The target is a cupin domain-containing protein from Flavobacteriaceae, possibly just one domain of it: MEQFKKIDWENLKHEYGLDGQRLLPWGEEKHPFPFGGAYCVLRADTISLEHVNEPSDEKEMFIVTSGKAKVYLDETIREVETGDIVYIPKGVSHFLENPYKEDCHFYALWWNAEIISGYINSNSN

The starting design is a 70-residue minibinder: SDADAYAGYSSEEVLRMALRLLKLAEERGKLGNPNYVSQMVFKVKALDPEDREELRKQIPPDYWDAVTSQ

Predicted complex (target, then binder):
Amino acid sequence: MEQFKKIDWENLKHEYGLDGQRLLPWGEEKHPFPFGGAYCVLRADTISLEHVNEPSDEKEMFIVTSGKAKVYLDETIREVETGDIVYIPKGVSHFLENPYKEDCHFYALWWNAEIISGYINSNSN
Amino acid sequence: SDADAYAGYSSEEVLRMALRLLKLAEERGKLGNPNYVSQMVFKVKALDPEDREELRKQIPPDYWDAVTSQ
Repeated sequence: MEQFKKIDWENLKHEYGLDGQRLLPWGEEKHPFPFGGAYCVLRADTISLEHVNEPSDEKEMFIVTSGKAKVYLDETIREVETGDIVYIPKGVSHFLENPYKEDCHFYALWWNAEIISGYINSNSN
Repeated sequence: SDADAYAGYSSEEVLRMALRLLKLAEERGKLGNPNYVSQMVFKVKALDPEDREELRKQIPPDYWDAVTSQ
């Protein structure tokens, strides 16, 4: 049973402009919590891929753990720094820009009806 | 995979995103930046021919060459 995890810094997966490590799967437990997520690194002088979350009911939260970035939410732009939290409502197009000299680290956490149902159903055994 | 990043998007939506990326890359002086090139590649691959030609007309030739040589 896995209760502790360290970020595998040498094997981050590069996806859509980010280097990251997904929280799931978590050992052998399929639904340990009612959300998905990833630890993400947006390198200095890079941008992430603009997208709208799928499925269409999916919501997301960023929690900035190191550095700074600019978050684009549709036409809104906000600078974020360590400790800031960003909520991304369903249907909102978004990406991050890191125009600074240090990497920006953040957790991305997301949830939707399917994920929540999977968690609920796995705990009703 | 990244290859299907814009599956399910209309070509018109991707063109709007591509034009926003172009404007940002120009404003930041990042037309030659490999990350900005890579981000544009995903968009160009997803455009219908007419929208791809519309982007080509607006995009600096050197940037277009970098994107299409990927």

The site spans several strands and loops of the target. Its stretch from D45 to V52 offers backbone groups for hydrogen bonding, the hydrophobic I47 and L49, and the acidic E50. Nearby, target Y72 and F95 lie among more acidic residues, including D74, E75 and E97. The binder meets this surface with its N-terminal loop, helix 1, helix 2 and the loop joining those helices.

Every structure and binding outcome here is computed, not measured. Each round makes a change to the parent, the best design so far. Residues belong to the binder unless marked as the target's.

Problem: Is the N33G variant an improvement over the parent for binding the target?

Solution: No, it is predicted to be on par. N33, in the loop between the helices, hydrogen bonds to the backbone and side chain of target D45. Glycine makes no lasting contact, which suggests that these bonds add little overall. The parent stays.

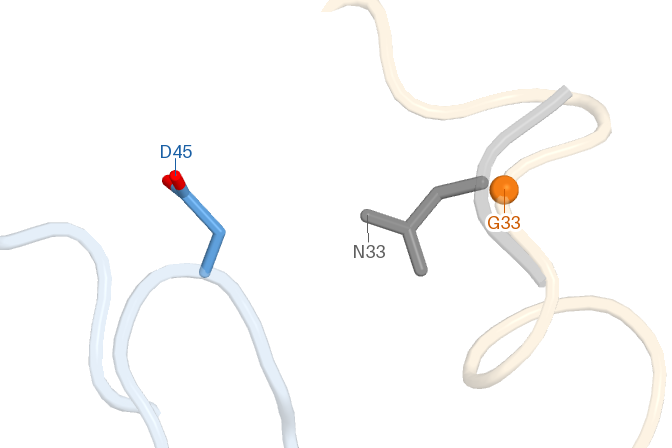
N33G beside target D45, with the old side chain in gray, the new residue in orange and the target's residues in blue. In every panel, a dashed line is a polar contact in that particular model; the discussion ignores those that don't recur across predictions.

Problem: For L24F, in which direction does binding move, if at all?

Solution: Downward: predicted binding deteriorates. L24 in helix 1 rests against target F95 and E97. Phenylalanine keeps both and reaches target Y72, but the neighboring R20 loses its hold on target D74 and F95, and S1 loses a hydrogen bond to target Y16. The larger ring may crowd the arginine. Leucine is kept.

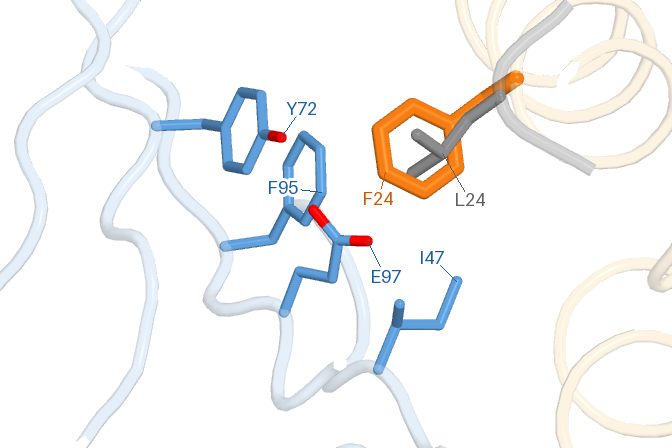
L24F with target I47, Y72, F95 and E97.

Problem: Does Y9K affect how the binder binds the target?

Solution: It doesn't appear to in the prediction. Y9, in the N-terminal loop, hydrogen bonds to the backbone of target V52. Lysine instead lies against that valine and forms a salt bridge with target D74, while A5 gains a backbone hydrogen bond to target V52. The new polar contacts plausibly make up for the old. The parent keeps Y9.

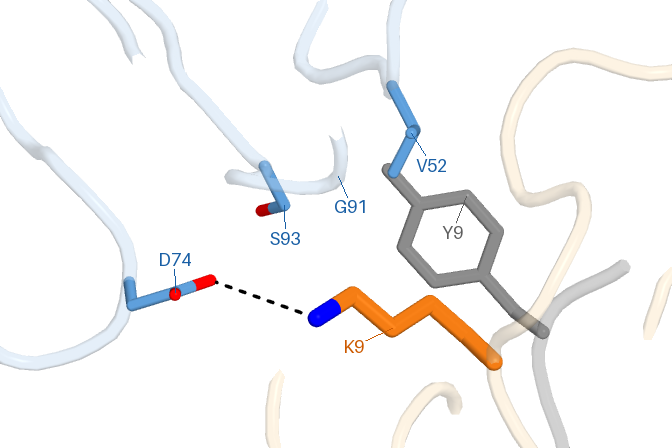
Y9K with target V52, D74 and S93, the old binder laid onto the new pose.

Problem: Can I order D2E without worrying about losing binding?

Solution: No, binding is predicted to drop. D2, near the start of the N-terminal loop, only grazes target Y16. The longer glutamate hydrogen bonds to that residue's backbone and touches target E15. These added contacts don't explain the decline. D2 stays.

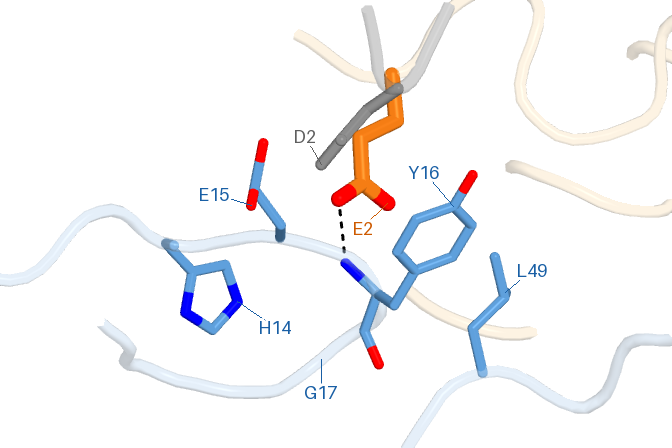
D2E with target E15, Y16, G17 and L49.

Problem: What would you expect Q39N to do to the strength of binding, if anything?

Solution: Probably strengthen it, by the prediction. Q39 in helix 2 hydrogen bonds to the backbone of target I47 and leans on target I47 and L49. Asparagine keeps that bond and the leucine contact, and adds a bond to the backbone of target S48. Elsewhere, L21 meets target I47 and R20 pairs with target E75, though S1 lets go of target Y16. The shorter amide may fit this backbone better and let the helices settle closer. Q39N is carried forward.

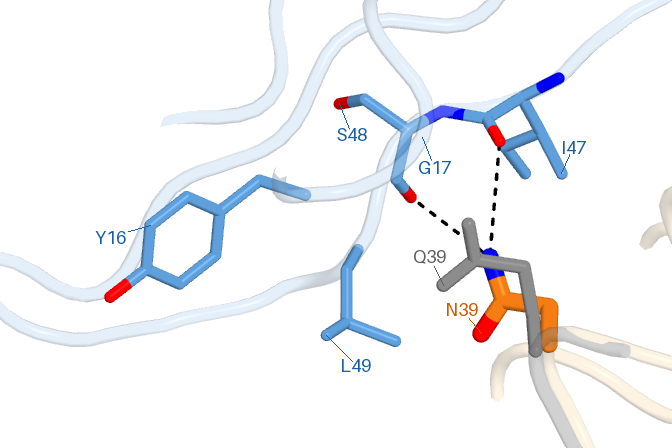
Q39N with target I47, S48 and L49.

Problem: Does Y36G improve on the parent for binding the target?

Solution: No, it is predicted to be a large step backward. Y36 in helix 2 lies against target I47. With glycine there, the binder cannot be placed on the target with confidence, so there are no new contacts to read. Losing the ring probably removes important hydrophobic contact, and glycine may also loosen the helix. Y36 is retained.

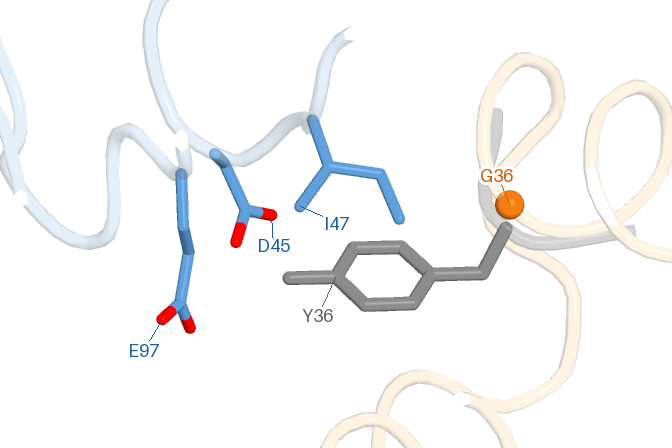
Y36G with target D45, I47 and E97.

Problem: Which way, if either, does R20Q move binding?

Solution: Downward: modelled binding deteriorates. From helix 1, R20 forms a salt bridge with target E75, hydrogen bonds to the backbone of target D74 and lies against target F95. Glutamine holds none of these, and the binder shifts. Y9 trades target H51 and V52 for target D74 and S93, K43 pairs with target E50, and L21 leaves target I47. Arginine's reach and charge seem to anchor helix 1 at this acidic patch. R20 stays.

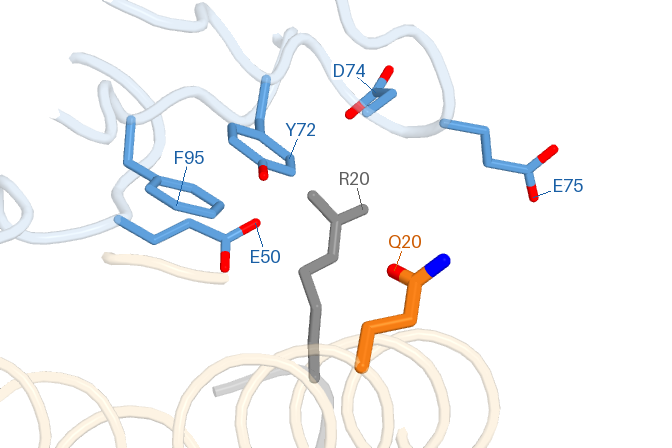
R20Q with target E50, Y72, D74, E75 and F95.

Problem: Does K30F have any effect on binding?

Solution: It doesn't appear to, as computed. K30, in the loop between the helices, forms a salt bridge with target D45, whereas phenylalanine simply rests against it. N33 loses its bond to that aspartate's side chain, and Y36 gains contact with target T46. As in the N33G round, polar contacts here look dispensable. The parent is unchanged.

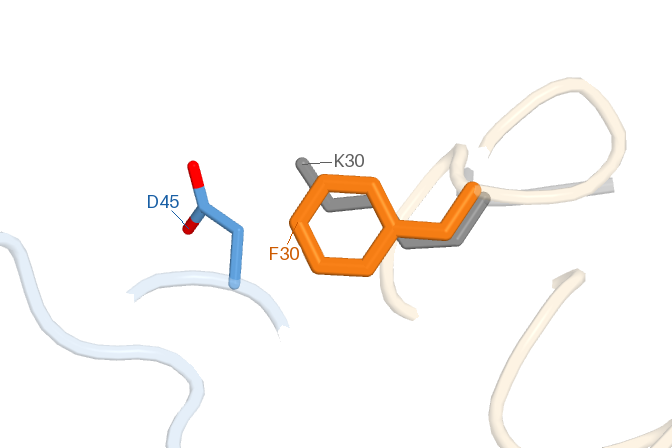
K30F beside target D45.

Problem: Can I order M17Y without fear of losing binding?

Solution: Yes, going by the prediction, binding should improve. M17 in helix 1 touches target E50, and tyrosine spans both target E50 and S93. D2 also gains a hydrogen bond to the backbone of target G17 and contact with target L49. The broad, rigid ring may cover this surface better than the flexible methionine. M17Y joins Q39N in the parent.

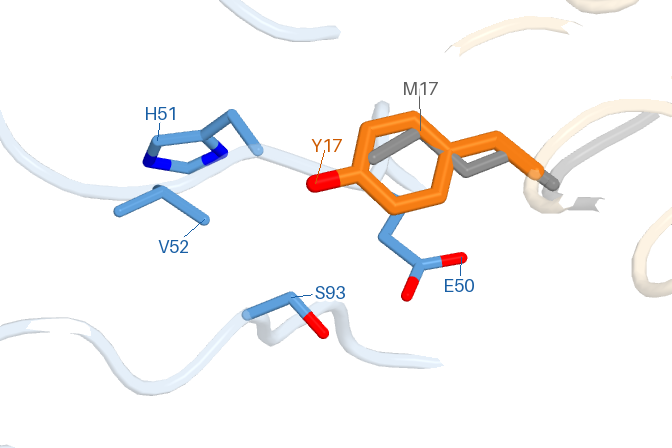
M17Y with target E50, H51, V52 and S93.

Problem: What, if anything, should R28G do to binding strength?

Solution: Probably nothing, according to the model. R28 in helix 1 forms a salt bridge with target E97 but also sits near the positive charge of target K70. Glycine removes attraction and repulsion together, so the two may cancel. Y36 also picks up a hydrogen bond to target E97, which could compensate. The change is not kept.

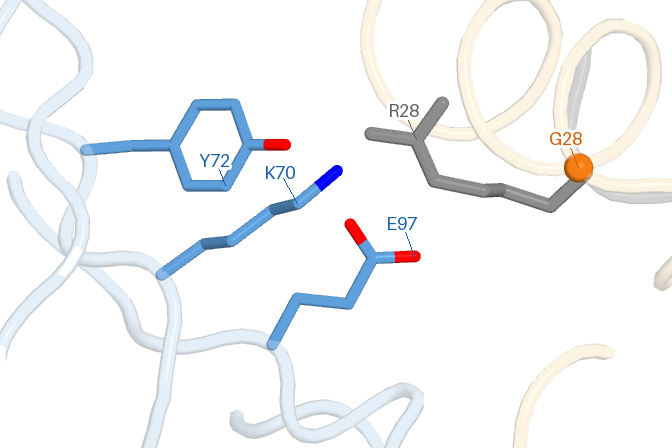
R28G with target K70, Y72 and E97.

Problem: Is the F42E variant an improvement over the parent?

Solution: No, it is a predicted step backward. F42 in helix 2 sits against target L49. Glutamate still touches that leucine, but brings a charge to a hydrophobic surface, where shedding water is probably costly. Among other shifts, D2 loses target E15 and G17, and N35 moves its hydrogen bond from the backbone of target I47 to that of target D45. F42 stays.

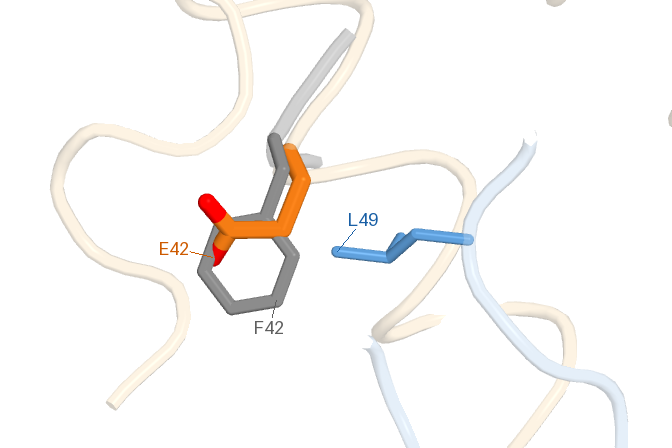
F42E beside target L49.

Problem: For E13R, what is the direction of any change in binding?

Solution: No directional change is predicted. E13 in helix 1 only brushes target V52. Arginine reaches target S93 with a hydrogen bond, and Y9, Y17 and R20 gain contacts along target E50 to V52, while D2 loses target G17 and L49. The gains and losses may balance. The parent keeps E13.

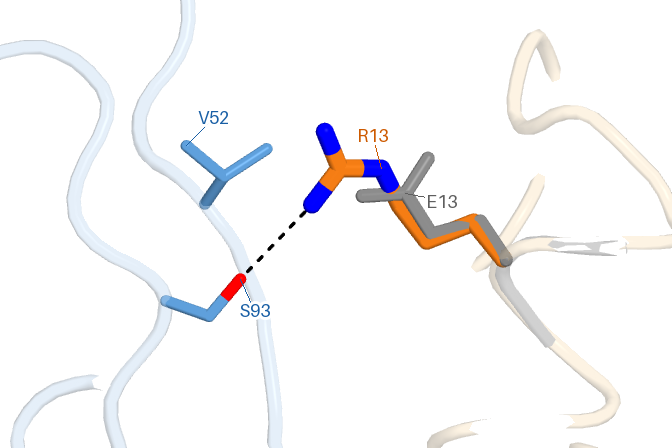
E13R with target V52 and S93.

Problem: Does F42V alter how well the binder holds the target?

Solution: It doesn't appear to in the model. Valine maintains the contact that phenylalanine makes from helix 2 to target L49. N35 loses its bond to the backbone of target I47, as it does with F42E, so that loss alone is unlikely to explain the glutamate result. Together, the two rounds suggest that nonpolar character matters more here than size. The parent stands.

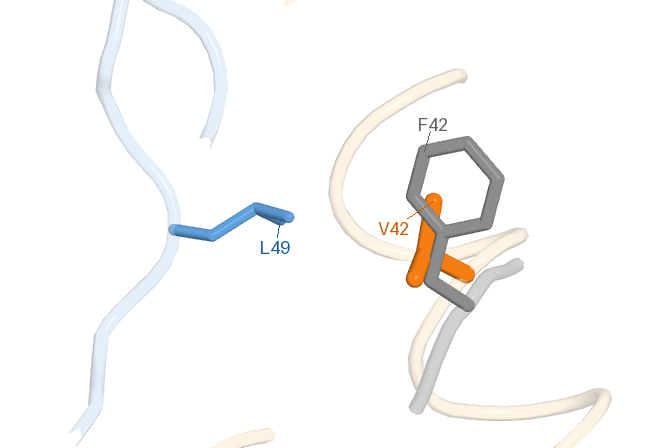
F42V beside target L49.

Problem: Can I order K43L and count on keeping binding?

Solution: No, binding is predicted to drop sharply. K43 in helix 2 makes only glancing contact with target L49 and E50, and leucine makes none that persists. N39 loses its bond to the backbone of target S48, and D2 parts from target E15. The direct contacts hardly explain so large a fall. Lysine's charge near target E50 may help to position helix 2. K43 is retained.

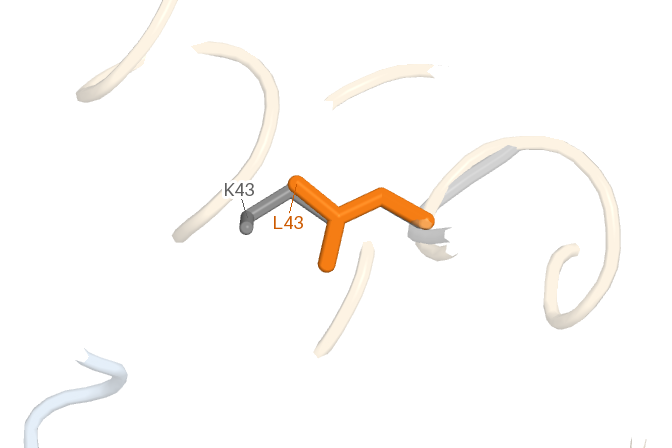
K43L, the old binder laid onto the new pose, with no target residue near enough to draw.

Problem: What would you expect of Y17L for the strength of binding?

Solution: It is expected to weaken it. Leucine keeps this helix 1 position in touch with target E50 but falls short of target S93. Y9 also loses target H51, R20 loses target F95 and D2 loses target G17, although Y6 gains target L49. Neither methionine nor leucine reaches the serine, which supports the idea that tyrosine's span is useful. Y17 stays.

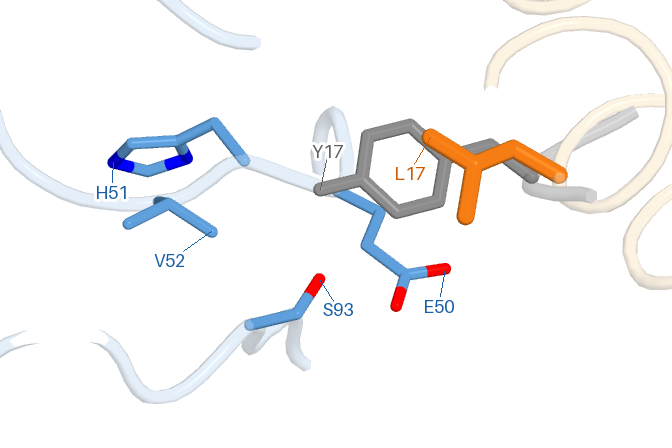
Y17L with target E50, H51, V52 and S93.

Problem: Does the Y9M variant bind the target better than the parent?

Solution: No, the prediction makes it a step backward. In this parent, the loop residue Y9 lies against target H51 and hydrogen bonds to the backbone of target V52. Methionine finds no stable partner, and D2 loses target G17 and L49. Since lysine is tolerated in an earlier parent, the position may need a long side chain with a polar tip. Y9 is kept.

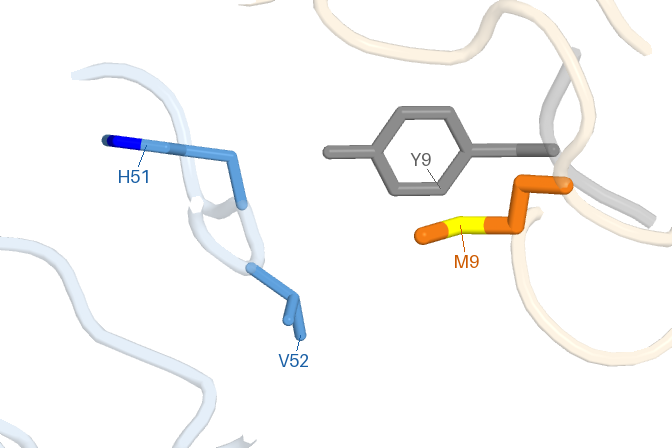
Y9M with target H51 and V52.

Problem: In which direction, if any, does L21F take binding?

Solution: Downward: computed binding deteriorates. Leucine and phenylalanine both reach from helix 1 to target I47, and the only loss is the bond from D2 to the backbone of target G17. That bond also disappears in rounds with no predicted effect, so the contacts leave this result unexplained. The ring may simply fit less well. L21 stays.

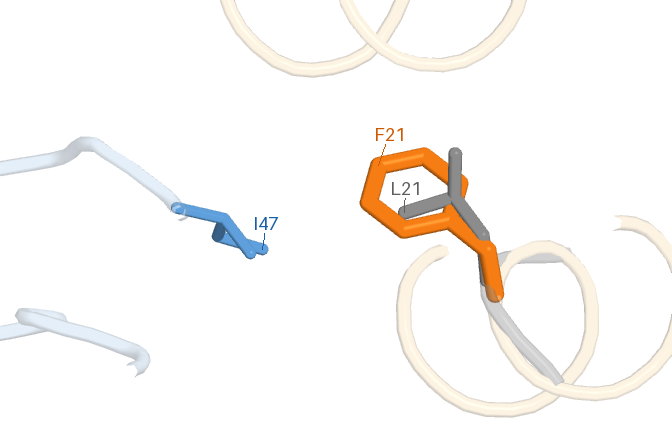
L21F beside target I47.

The best design carries Q39N and M17Y, has a confidently modelled interface, and is predicted to bind far better than the start: SDADAYAGYSSEEVLRYALRLLKLAEERGKLGNPNYVSNMVFKVKALDPEDREELRKQIPPDYWDAVTSQ

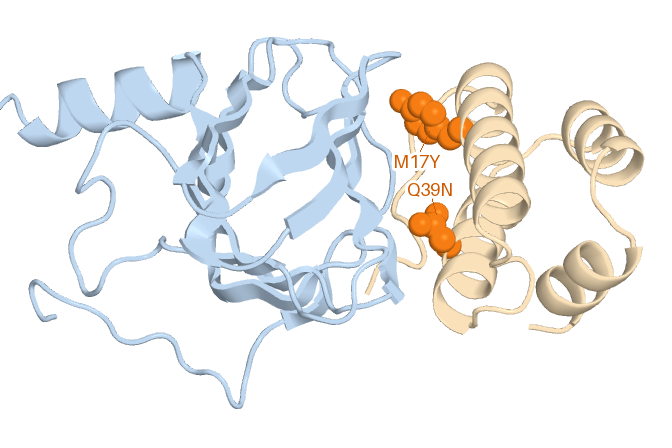
The whole final complex, with the target in pale blue, the binder in pale orange and the side chains that differ from the start as orange spheres.

The predictions favor a binder that covers target I47 and L49 while hydrogen bonding to the backbone around them. On helix 2, that means tyrosine at 36, the short amide of asparagine at 39, a nonpolar side chain at 42 and lysine at 43, despite its scant direct contact. On helix 1, they favor tyrosine at 17 across target E50 and S93, arginine at 20 for the acidic patch, and leucines at 21 and 24. In the N-terminal loop, they favor aspartate over glutamate at 2 and a long hydrogen bond donor at 9.

Positions 13, 28, 30 and 33 each tolerate the one substitution tried, and look like the freest to vary. The predictions argue against phenylalanine at 21 or 24, glutamate against target L49, glycine at 36, methionine at 9, a nonaromatic replacement at 17, and giving up the positive side chains at 20 and 43.